# An antibody Fv against GTP cyclohydrolase from Oxalobacteraceae

The most distinctive residue of this site was an arginine on a helix of the target, a GTP cyclohydrolase from Oxalobacteraceae. The starting antibody Fv surrounded it with acidic side chains from one light-chain loop. Nothing here comes from a binding measurement: the structures and outcomes were all computed.

Target sequence, possibly one domain of the protein: MFIISFTYTKSASEIDPLLTAHRQYLQEHFASGSFVMSGRKVPRNGGIILVDAMERADVEAIMQEDPYFIGDVATYEITEFVPSMTAEILSSFQPVKQN

Starting Fv: VH: QVQLVETGGGLVQPGGSLRLSCEASEITFGRNTQTWVRQAPGKGLEWVSLIRNFGQTYLSDSLKGRFTVSRDNSKNTMNLEMNSLRAGDTAVYYCARDIFFFFERDSVWGQGTTVTVSS VL: AIQLTQSPSSLSASVGDRVTITCQATHDDLPERNWYQQKPGKAPKLLIYDIDERATGVPSRFSGSGFGTTFTFTISSLQPEDIATYFCHQDDDHSWIFGPGTKVEIK

The two are predicted to dock like this:
Amino acid sequence: MFIISFTYTKSASEIDPLLTAHRQYLQEHFASGSFVMSGRKVPRNGGIILVDAMERADVEAIMQEDPYFIGDVATYEITEFVPSMTAEILSSFQPVKQN
Amino acid sequence: QVQLVETGGGLVQPGGSLRLSCEASEITFGRNTQTWVRQAPGKGLEWVSLIRNFGQTYLSDSLKGRFTVSRDNSKNTMNLEMNSLRAGDTAVYYCARDIFFFFERDSVWGQGTTVTVSS
Amino acid sequence: AIQLTQSPSSLSASVGDRVTITCQATHDDLPERNWYQQKPGKAPKLLIYDIDERATGVPSRFSGSGFGTTFTFTISSLQPEDIATYFCHQDDDHSWIFGPGTKVEIK
């Protein structure tokens, strides 16, 4: 699984015009099942997106569709992790054991 | 649908104390922001306090030291303890909760409870 | 300290008129920016959240827009049931701030 972490580099006057398009971008990828969770950072300097994907290249392609990326209002970091431990409600994200 | 009911309002003398409660109709754990807002007669809305998803509490700067907010998720209640009450605290007190479902948002408000501080 | 102002403080318009209310903040920290409606004797109701999203069940005649420290609320065609006071609002995760309100009446 992957974490996209983006941090704003522009002012509210430059970010706010992209907000509606950014929300639509998120909705599209939630509907497809690629995005598992998203939220704002605290303090409100960016956001985090939890991504269910097989390859880093797929995550990079999805990230580059973000209106905030296209509009150059944020910097992006991608972290891969293995969800080896989860709460029960999230157990479907654990790696499948080979028997 | 969640419904909120405020209780504990009434008439109190200056310097007195009062405890308000906000009870939700459905048993849900406090993953939502929960808020107290007051409105003096003929005035606008004034934020009092909030509790964040994981229990962090915040109060308006002017009310710190006199008011305390808490919640009990096992009873599905939020409480406002008001001490050293003044005439300026006379208002209708509302509780509110933000509701999220999928990509939609709503806000649920109680009917309010009236606090009157009078000598 | 962050403060909100609203313009106008009150207005009177005819049914079917377009109504616009402006909210101005003193600082810009990318808060959530919202609009509430309060009818006489009732609790507030969320209409618009996050600048331009309608809350659940809110009619399409209500809309929001804005950038930075200025955000606006519009009723495209005023209806008799829209008689209310409208409050702008900010949420920065640690506090809420309401504007002073705009009273809307029918001529």
């Amino acid at each position: 699984m992957f974490i996209i972490s983006f941090t704003y580099t522009k002012s509210a006057s430059e970010i706010d015009p992209l907000l509606t398009a950014h929300r639509q971008y998120l909705q599209e990828h939630f509907a497809s099942g690629s995005f598992v969770m998203s939220g704002r950072k605290v303090p409100r300097n960016g956001g985090i997106i939890l991504v269910d994907a097989m390859e880093r290249a797929d995550v990079e392609a999805i990230m580059q569709e973000d209106p905030y990326f296209i509009g150059d209002v944020a910097t992006y970091e991608i972290t891969e992790f293995v969800p080896s431990m989860t709460a029960e409600i999230l157990s479907s994200f654990q790696p499948v054991k080979q028997n | 649908q969640v419904q909120l009911v405020e209780t504990g309002g009434g008439l109190v003398q200056p310097g007195g104390s009062l405890r308000l409660s906000c009870e939700a109709s459905e048993i849900t754990f406090g993953r939502n922001t929960q808020t107290w807002v007051r409105q003096a007669p003929g005035k606008g809305l004034e934020w009092v306090s909030l509790i964040r998803n994981f229990g962090q509490t915040y109060l308006s700067d002017s009310l710190k030291g006199r008011f305390t907010v808490s919640r009990d998720n096992s009873k599905n209640t939020m409480n406002l303890e008001m001490n050293s009450l003044r005439a300026g605290d006379t208002a209708v007190y509302y509780c509110a909760r933000d509701i999220f479902f999928f990509f939609e948002r709503d806000s649920v408000w109680g009917q309010g409870t009236t606090v009157t501080v009078s000598s | 300290a962050i403060q909100l102002t609203q313009s106008p403080s009150s207005l009177s318009a005819s049914v079917g008129d377009r109504v616009t209310i402006t909210c101005q903040a003193t600082h810009d920290d990318l808060p959530e920016r919202n609009w509430y409606q309060q009818k006489p004797g009732k609790a507030p109701k969320l209409l618009i959240y996050d600048i331009d999203e309608r809350a659940t069940g809110v009619p399409s005649r209500f809309s929001g827009s804005g950038f930075g420290t200025t955000f606006t609320f519009t009723i495209s065609s005023l209806q008799p049931e829209d008689i209310a006071t409208y409050f702008c609002h900010q949420d920065d995760d640690h506090s809420w701030i309401f504007g002073p309100g705009t009273k809307v009446e029918i001529k």

HC and LC mark the antibody's heavy and light chains, numbered sequentially along each chain rather than by an antibody scheme. Each trial was made from, and compared with, the incumbent, meaning the best design up to that point.

The arginine was target R23, and it formed salt bridges with LC D50, D52 and E53 of CDR-L2. CDR-L1 reached target Y8, A12, I15 and D16, while LC F67 and G68 in the framework also met target D16. In CDR-L3, LC D93 paired with target R40 and R44. HC F103 rested against target Q27 and F30, and HC R52 sat near the like-charged target R40.

## CDR-L1, CDR-L2 and the helical face

Trial 1 made LC D28E, which was expected to enhance affinity. The aspartate in CDR-L1 had only leaned against target A12. Glutamate kept that contact and added hydrogen bonds to the backbone of target A12 and S13 and to the S13 side chain. Its extra methylene probably brought the carboxylate within reach of these donors. This design became the incumbent.

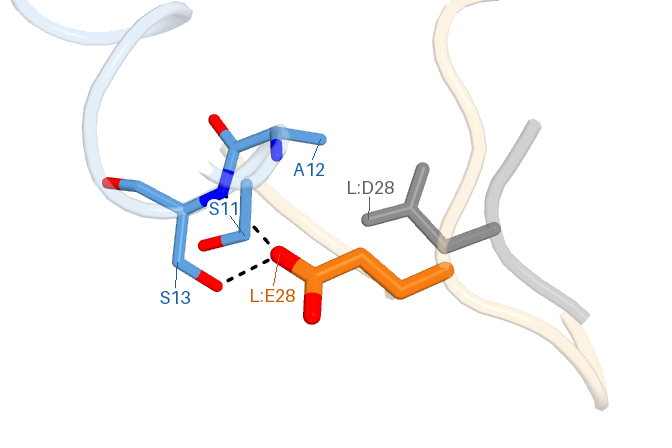
LC D28E beside target S11, A12 and S13, with the old side chain in gray, the new one in orange and the target's residues in blue. Each close-up shows one of several predicted models, with close polar atoms joined by dashes; the text goes by what most predictions agree on, which may be fewer bonds.

In trial 2, LC D50L with LC D91T made the Fv far less likely to bind, by the model. LC D50 had held target R23 through a salt bridge and a backbone hydrogen bond, whereas LC D91 in CDR-L3 only grazed target R44. The variant could not be placed reliably, so its new contacts were unknown. Leucine may have been too bulky beside the arginine, but the two mutations could not be separated. Both were dropped.

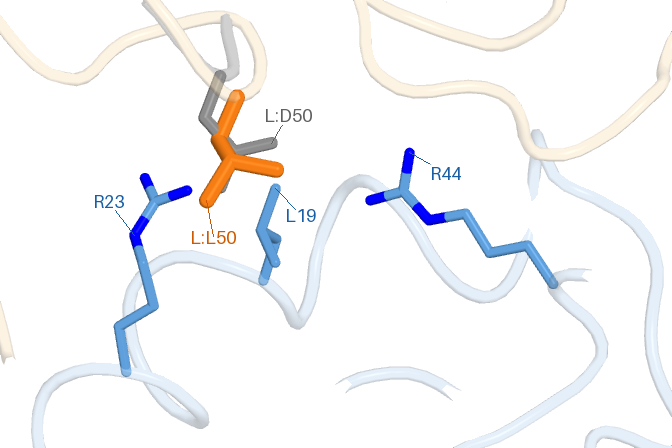
LC D50L with target L19, R23 and R44.

Trial 3 paired LC I51N with LC D52Y and was predicted to weaken binding greatly. The isoleucine had lain against target D16 and L19, and the aspartate had hydrogen bonded to target T20 while pairing with R23. No dependable structure of the complex emerged. Losing a hydrophobic contact and a polar anchor together may have been more than CDR-L2 could absorb, and the incumbent stayed.

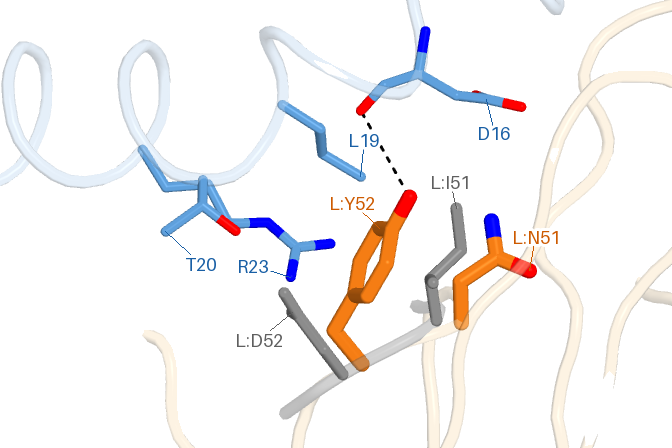
LC D52Y and I51N with target D16, L19, T20 and R23.

Trial 4 tested LC D50H alone, and predicted affinity was much lower. Histidine retained the backbone hydrogen bond to target R23 and pressed against that residue, but the salt bridge was gone. Since the mutation both removed a charge and added a ring, the contacts did not settle the cause. One plausible reading was that this position had little room for a larger side chain. The aspartate was retained.

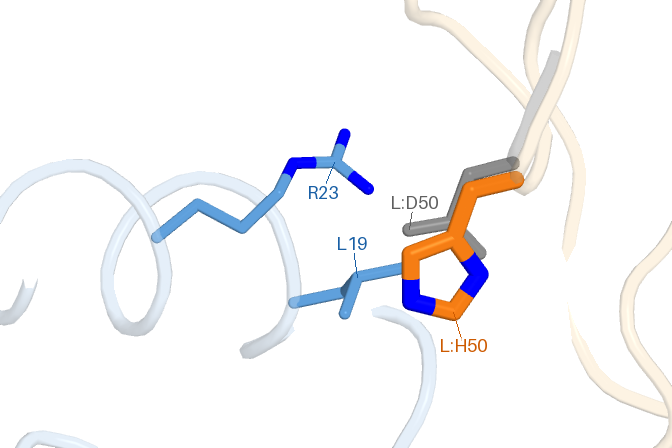
LC D50H next to target L19 and R23.

## CDR-H3 and the neighboring light-chain loops

HC F103R and LC D91E, combined in trial 5, were expected to hurt badly. The phenylalanine in CDR-H3 had sat against target F30, and LC D91 had been at the fringe of target R44. The model found no convincing binding mode for the variant. Replacing an aromatic contact with a charged, strongly hydrated group was a plausible cause, although the glutamate could have contributed. Neither was kept.

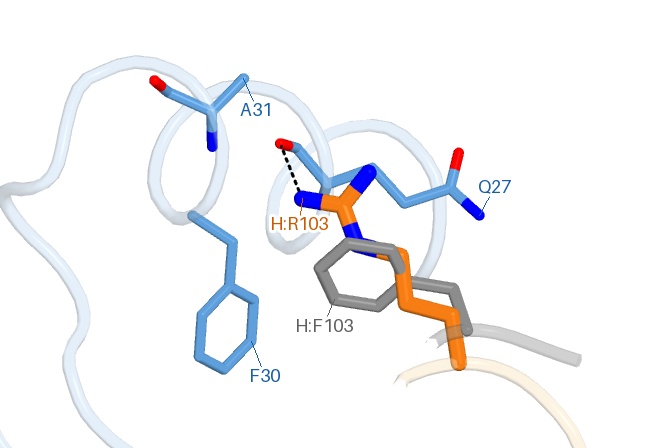
HC F103R with target Q27, F30 and A31.

Trial 6 combined LC R33H with LC D52Y and left predicted affinity about the same. Histidine in CDR-L1 lost the arginine's salt bridge to target D16. Tyrosine gave up the aspartate's bonds to target T20 and R23, instead lying along D16 and L19 and hydrogen bonding to the D16 backbone. LC D50 gained contact with target L19 but lost its backbone bond to R23, and LC E28 lost its bond to the target A12 backbone.

The new contacts apparently offset the losses, and the incumbent stood. Because tyrosine was tolerated here, the result of trial 3 more likely came from LC I51N or from that particular pairing.

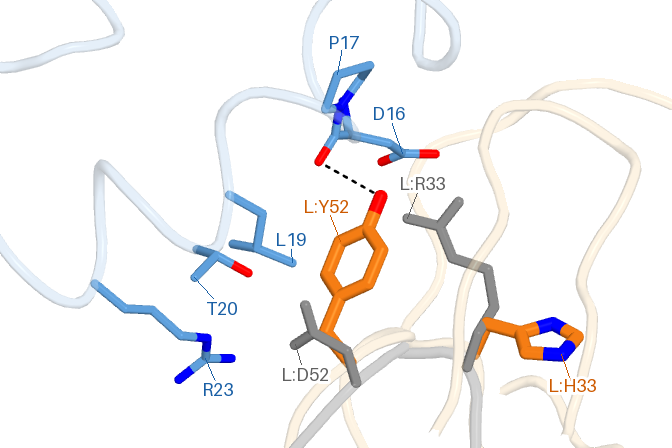
LC D52Y and R33H with target D16, P17, L19, T20 and R23.

Trial 7 brought together HC R52Q, LC E28D and LC L30F, and was expected to reduce affinity. HC R52 in CDR-H2 had touched target V42 in the incumbent, but glutamine made no lasting contact. Aspartate at LC 28 merely brushed target S11, A12 and S13, without the glutamate's hydrogen bonds. Phenylalanine at LC 30 kept the leucine's contacts with target Y8, A12 and I15 and added S11. Undoing trial 1 probably explained some of the loss, while the other two effects remained unresolved. All three were discarded.

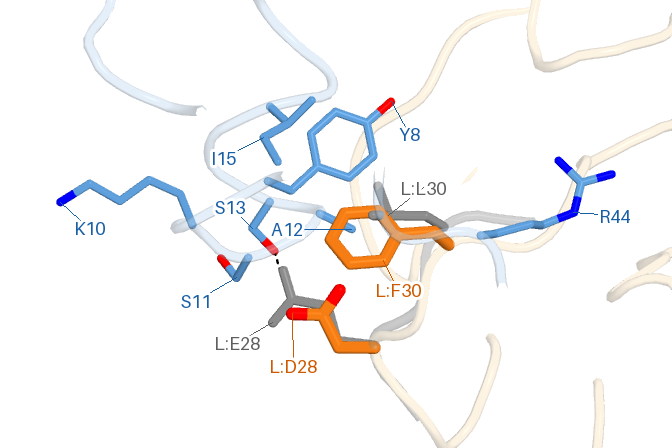
LC L30F and E28D with target Y8, K10, S11, A12, S13, I15 and R44.

With LC D50F, D52N and E53Q in trial 8, the Fv was much less likely to bind, by the model. Each original carboxylate had paired with target R23, and the variant yielded no trustworthy placement. Neutralizing the whole cluster left the arginine without those partners, and the phenylalanine also put bulk at LC 50. Either could have been responsible, and the incumbent was unchanged.

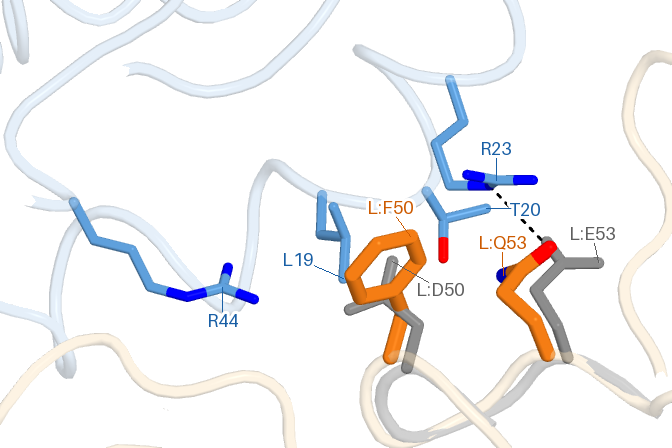
LC D50F and E53Q with target L19, T20, R23 and R44.

## Between the target's helix and loops

Trial 9 introduced HC N53P, LC L30Y and LC E53P, and was predicted to strengthen binding. Tyrosine preserved the leucine's contacts with target Y8, A12 and I15, extended to S11 and R44, and hydrogen bonded to the K10 backbone. A ring with a polar tip seemed well suited to a hydrophobic patch bordered by exposed backbone. Proline at LC 53 still rested against target R23 without the salt bridge, and HC 53 had no stable target contact before or after.

Elsewhere, LC D93 settled against target R44, while LC R33 lost its salt bridge to target D16 and LC E28 its bond to the target A12 backbone. The tyrosine offered the most visible explanation, but it was not tested alone. All three mutations entered the incumbent.

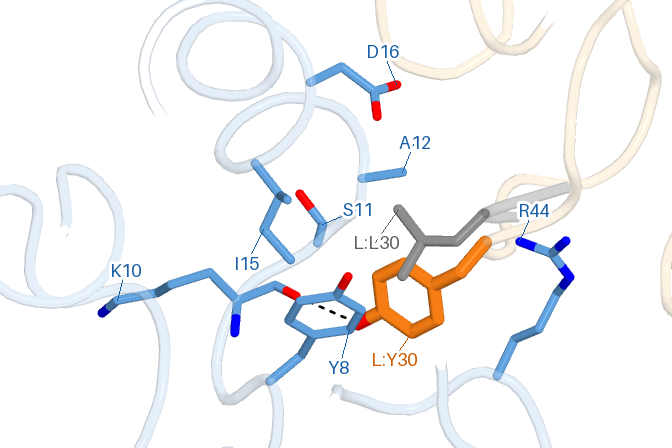
LC L30Y among target Y8, K10, S11, A12, I15, D16 and R44.

Predicted affinity was higher with HC Q56S and LC P31A in trial 10. Neither residue at HC 56 engaged the target, and alanine at LC 31 only skimmed target R44, as proline had. The mutated residues' contacts therefore did not explain the gain. LC E28 did acquire a hydrogen bond to target S11, perhaps because removing the proline let CDR-L1 adjust. Both mutations were carried forward.

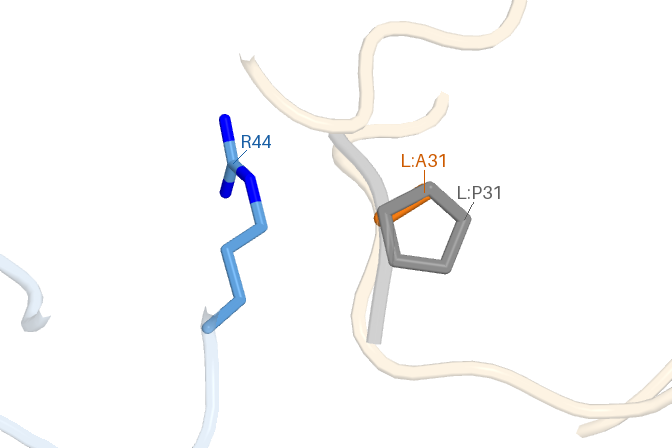
LC P31A near target R44.

Trial 11, LC S95T, was predicted to make no real difference to binding. This CDR-L3 position had no persistent target contact as serine or threonine, so the added methyl group presumably had nothing to act on. Serine stayed.

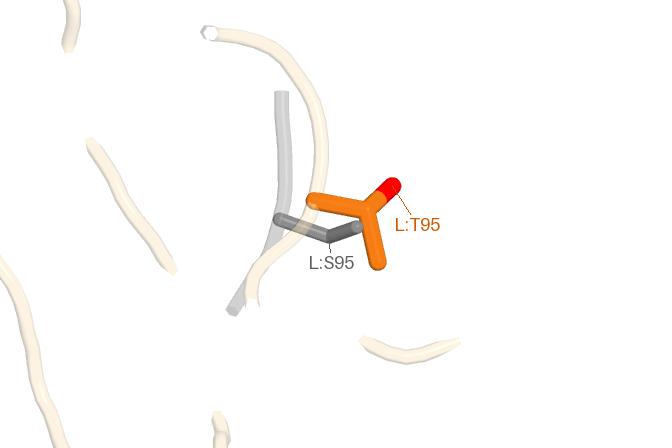
LC S95T, with no target residue close enough to be drawn.

LC Y30R and LC D52G, in trial 12, were expected to hurt. Arginine kept the tyrosine's hydrogen bond to the target K10 backbone and its contacts with Y8 and R44, but lost S11, A12, I15 and N45. Glycine surrendered the aspartate's bonds to target T20 and R23 and supplied nothing in return. LC E28 and D50 also lost backbone hydrogen bonds to target S13 and R23, respectively. With both loops making poorer contact, the loss could not be assigned to one mutation, and both were dropped.

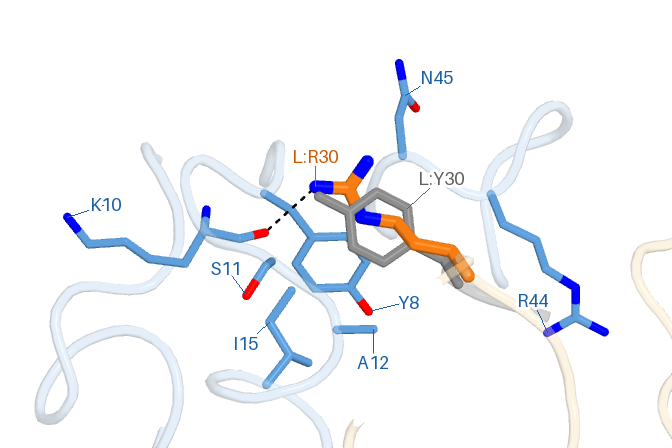
LC Y30R with target Y8, K10, S11, A12, I15, R44 and N45.

## The serines at the start of the helix

Trial 13 made LC E28Q, which was predicted to weaken binding. Glutamate had hydrogen bonded to the side chains of target S11 and S13 and to the S13 backbone. Glutamine kept only the backbone bond. Since the two residues are similar in length, the carboxylate itself seemed to matter. It can accept hydrogen bonds through both oxygens, and negative charge generally suits the start of a helix. Glutamate was retained.

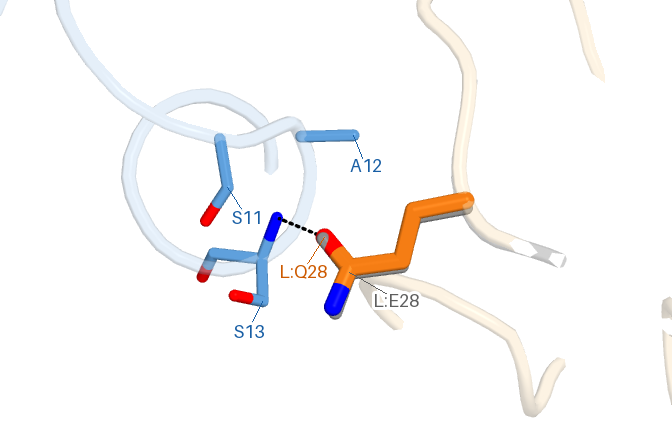
LC E28Q beside target S11, A12 and S13.

LC E28K, in trial 14, was expected to reduce affinity sharply. Lysine still touched target S13 but made none of the glutamate's hydrogen bonds, and LC I51 lost contact with target D16 and L19. A positive donor was probably a poor match for a spot that itself offered donors. The lysine was not kept.

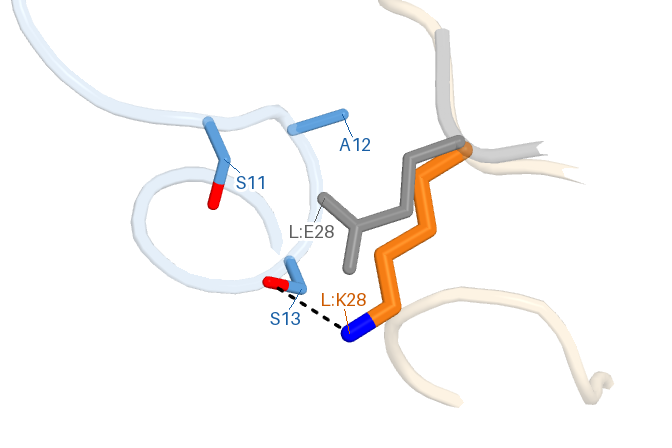
LC E28K beside target S11, A12 and S13.

## Around the target's charged side chains

Predicted affinity was lower for LC D91W in trial 15. In this incumbent, the aspartate made a backbone hydrogen bond with target R44. Tryptophan lay against target R40 instead, and LC D93 lost its close contact with R44, although HC F103 gained target L26. A large ring apparently disturbed the fit of CDR-L3 against this basic patch, so the aspartate stayed.

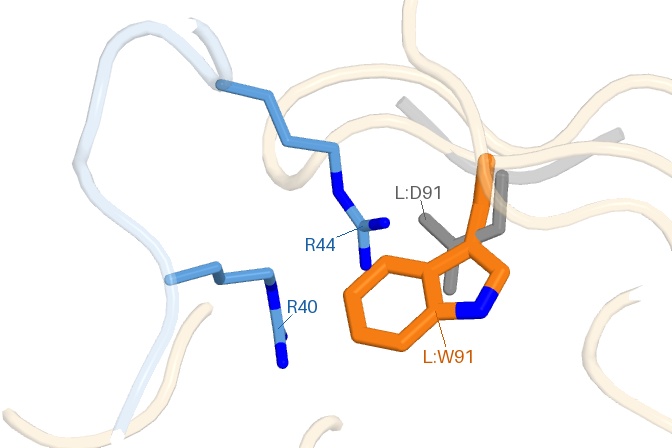
LC D91W with target R40 and R44.

Trial 16 paired LC D29S with LC R33K and was expected to help. LC 29 remained at the edge of target A12. Lysine formed a salt bridge with target D16, which the arginine had stopped making in trial 9. HC R52 also regained target V42, and LC E28 recovered its bond to the target A12 backbone. The shorter cation may have fitted the remodeled loop better, and removing a nearby negative charge may have assisted it. The pair joined the incumbent, with neither effect isolated.

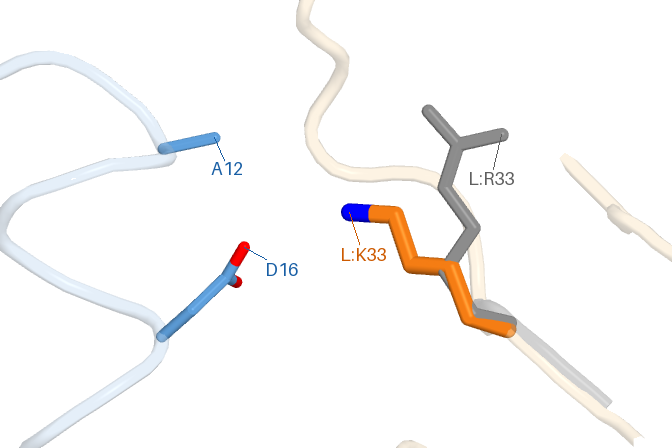
LC R33K with target A12 and D16.

HC R52D with LC S29M, in trial 17, made the Fv less likely to bind, by the model. The aspartate lost the arginine's contact with target V42 and formed no salt bridge with the nearby target R40. Methionine, like serine, hardly reached target A12. LC E28 lost its bond to the target A12 backbone, and LC F67 lost contact with target D16. The arginine's length may have been useful despite its charge, though methionine could also have shifted CDR-L1. Both were discarded.

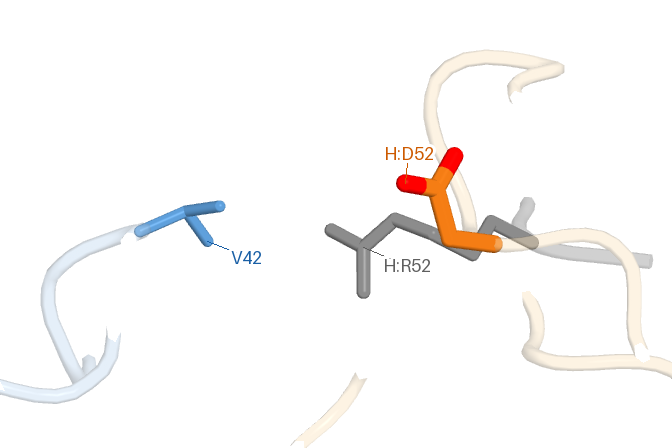
HC R52D near target V42.

Trial 18 made LC D50G, and predicted affinity was essentially unchanged. Glycine lost the aspartate's salt bridges to target R23 and R40 but kept the backbone hydrogen bond to R23. Meanwhile, HC F103 gained target L26, LC D93 gained target V42, and LC H94 gained target P43. The charge was thus dispensable in this background, perhaps because the Fv could resettle. Bulk became the likelier explanation for the earlier losses with histidine, leucine and phenylalanine here. The incumbent kept its aspartate.

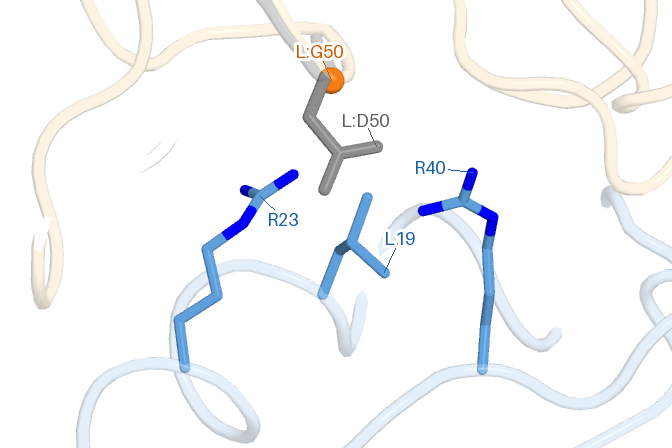
LC D50G with target L19, R23 and R40.

## The whole interface

The best design came from trial 16 and carried HC N53P and Q56S with LC D28E, D29S, L30Y, P31A, R33K and E53P. Its predicted affinity was far higher than that of the starting Fv, and its interface was modelled with confidence.

Final Fv: VH: QVQLVETGGGLVQPGGSLRLSCEASEITFGRNTQTWVRQAPGKGLEWVSLIRPFGSTYLSDSLKGRFTVSRDNSKNTMNLEMNSLRAGDTAVYYCARDIFFFFERDSVWGQGTTVTVSS VL: AIQLTQSPSSLSASVGDRVTITCQATHESYAEKNWYQQKPGKAPKLLIYDIDPRATGVPSRFSGSGFGTTFTFTISSLQPEDIATYFCHQDDDHSWIFGPGTKVEIK

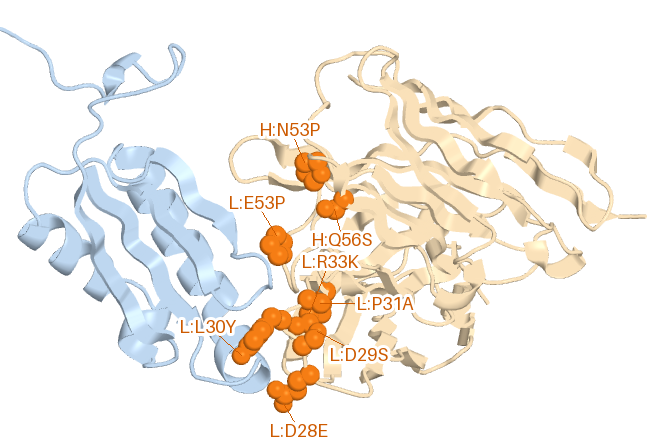
The whole final complex, with the target in pale blue, the binder in pale orange and the side chains that differ from the start as orange spheres.

The predictions favored an interface carried mainly by the light chain. The clearest preference was for glutamate at LC 28, with the reach and charge to engage target S11 through S13. Shortening, neutralizing or reversing that charge-bearing side chain was disfavored. The best designs also had tyrosine at LC 30 against target Y8, A12 and I15, and the final one had lysine at LC 33 opposite target D16, though both arrived with other mutations.

Around target R23, the predictions favored a small residue at LC 50, a hydrophobic one at LC 51, and a side chain at LC 52 able to hydrogen bond to the helix. Individual salt bridges could be spared, but bulk at LC 50 and neutralizing the whole acidic cluster were changes to avoid. Aspartate at LC 91 was preferred to tryptophan beside target R44, with LC D93 supplying the salt bridge. Evidence from combined mutations also favored keeping an aromatic HC F103 against target F30 and the long HC R52 against target V42.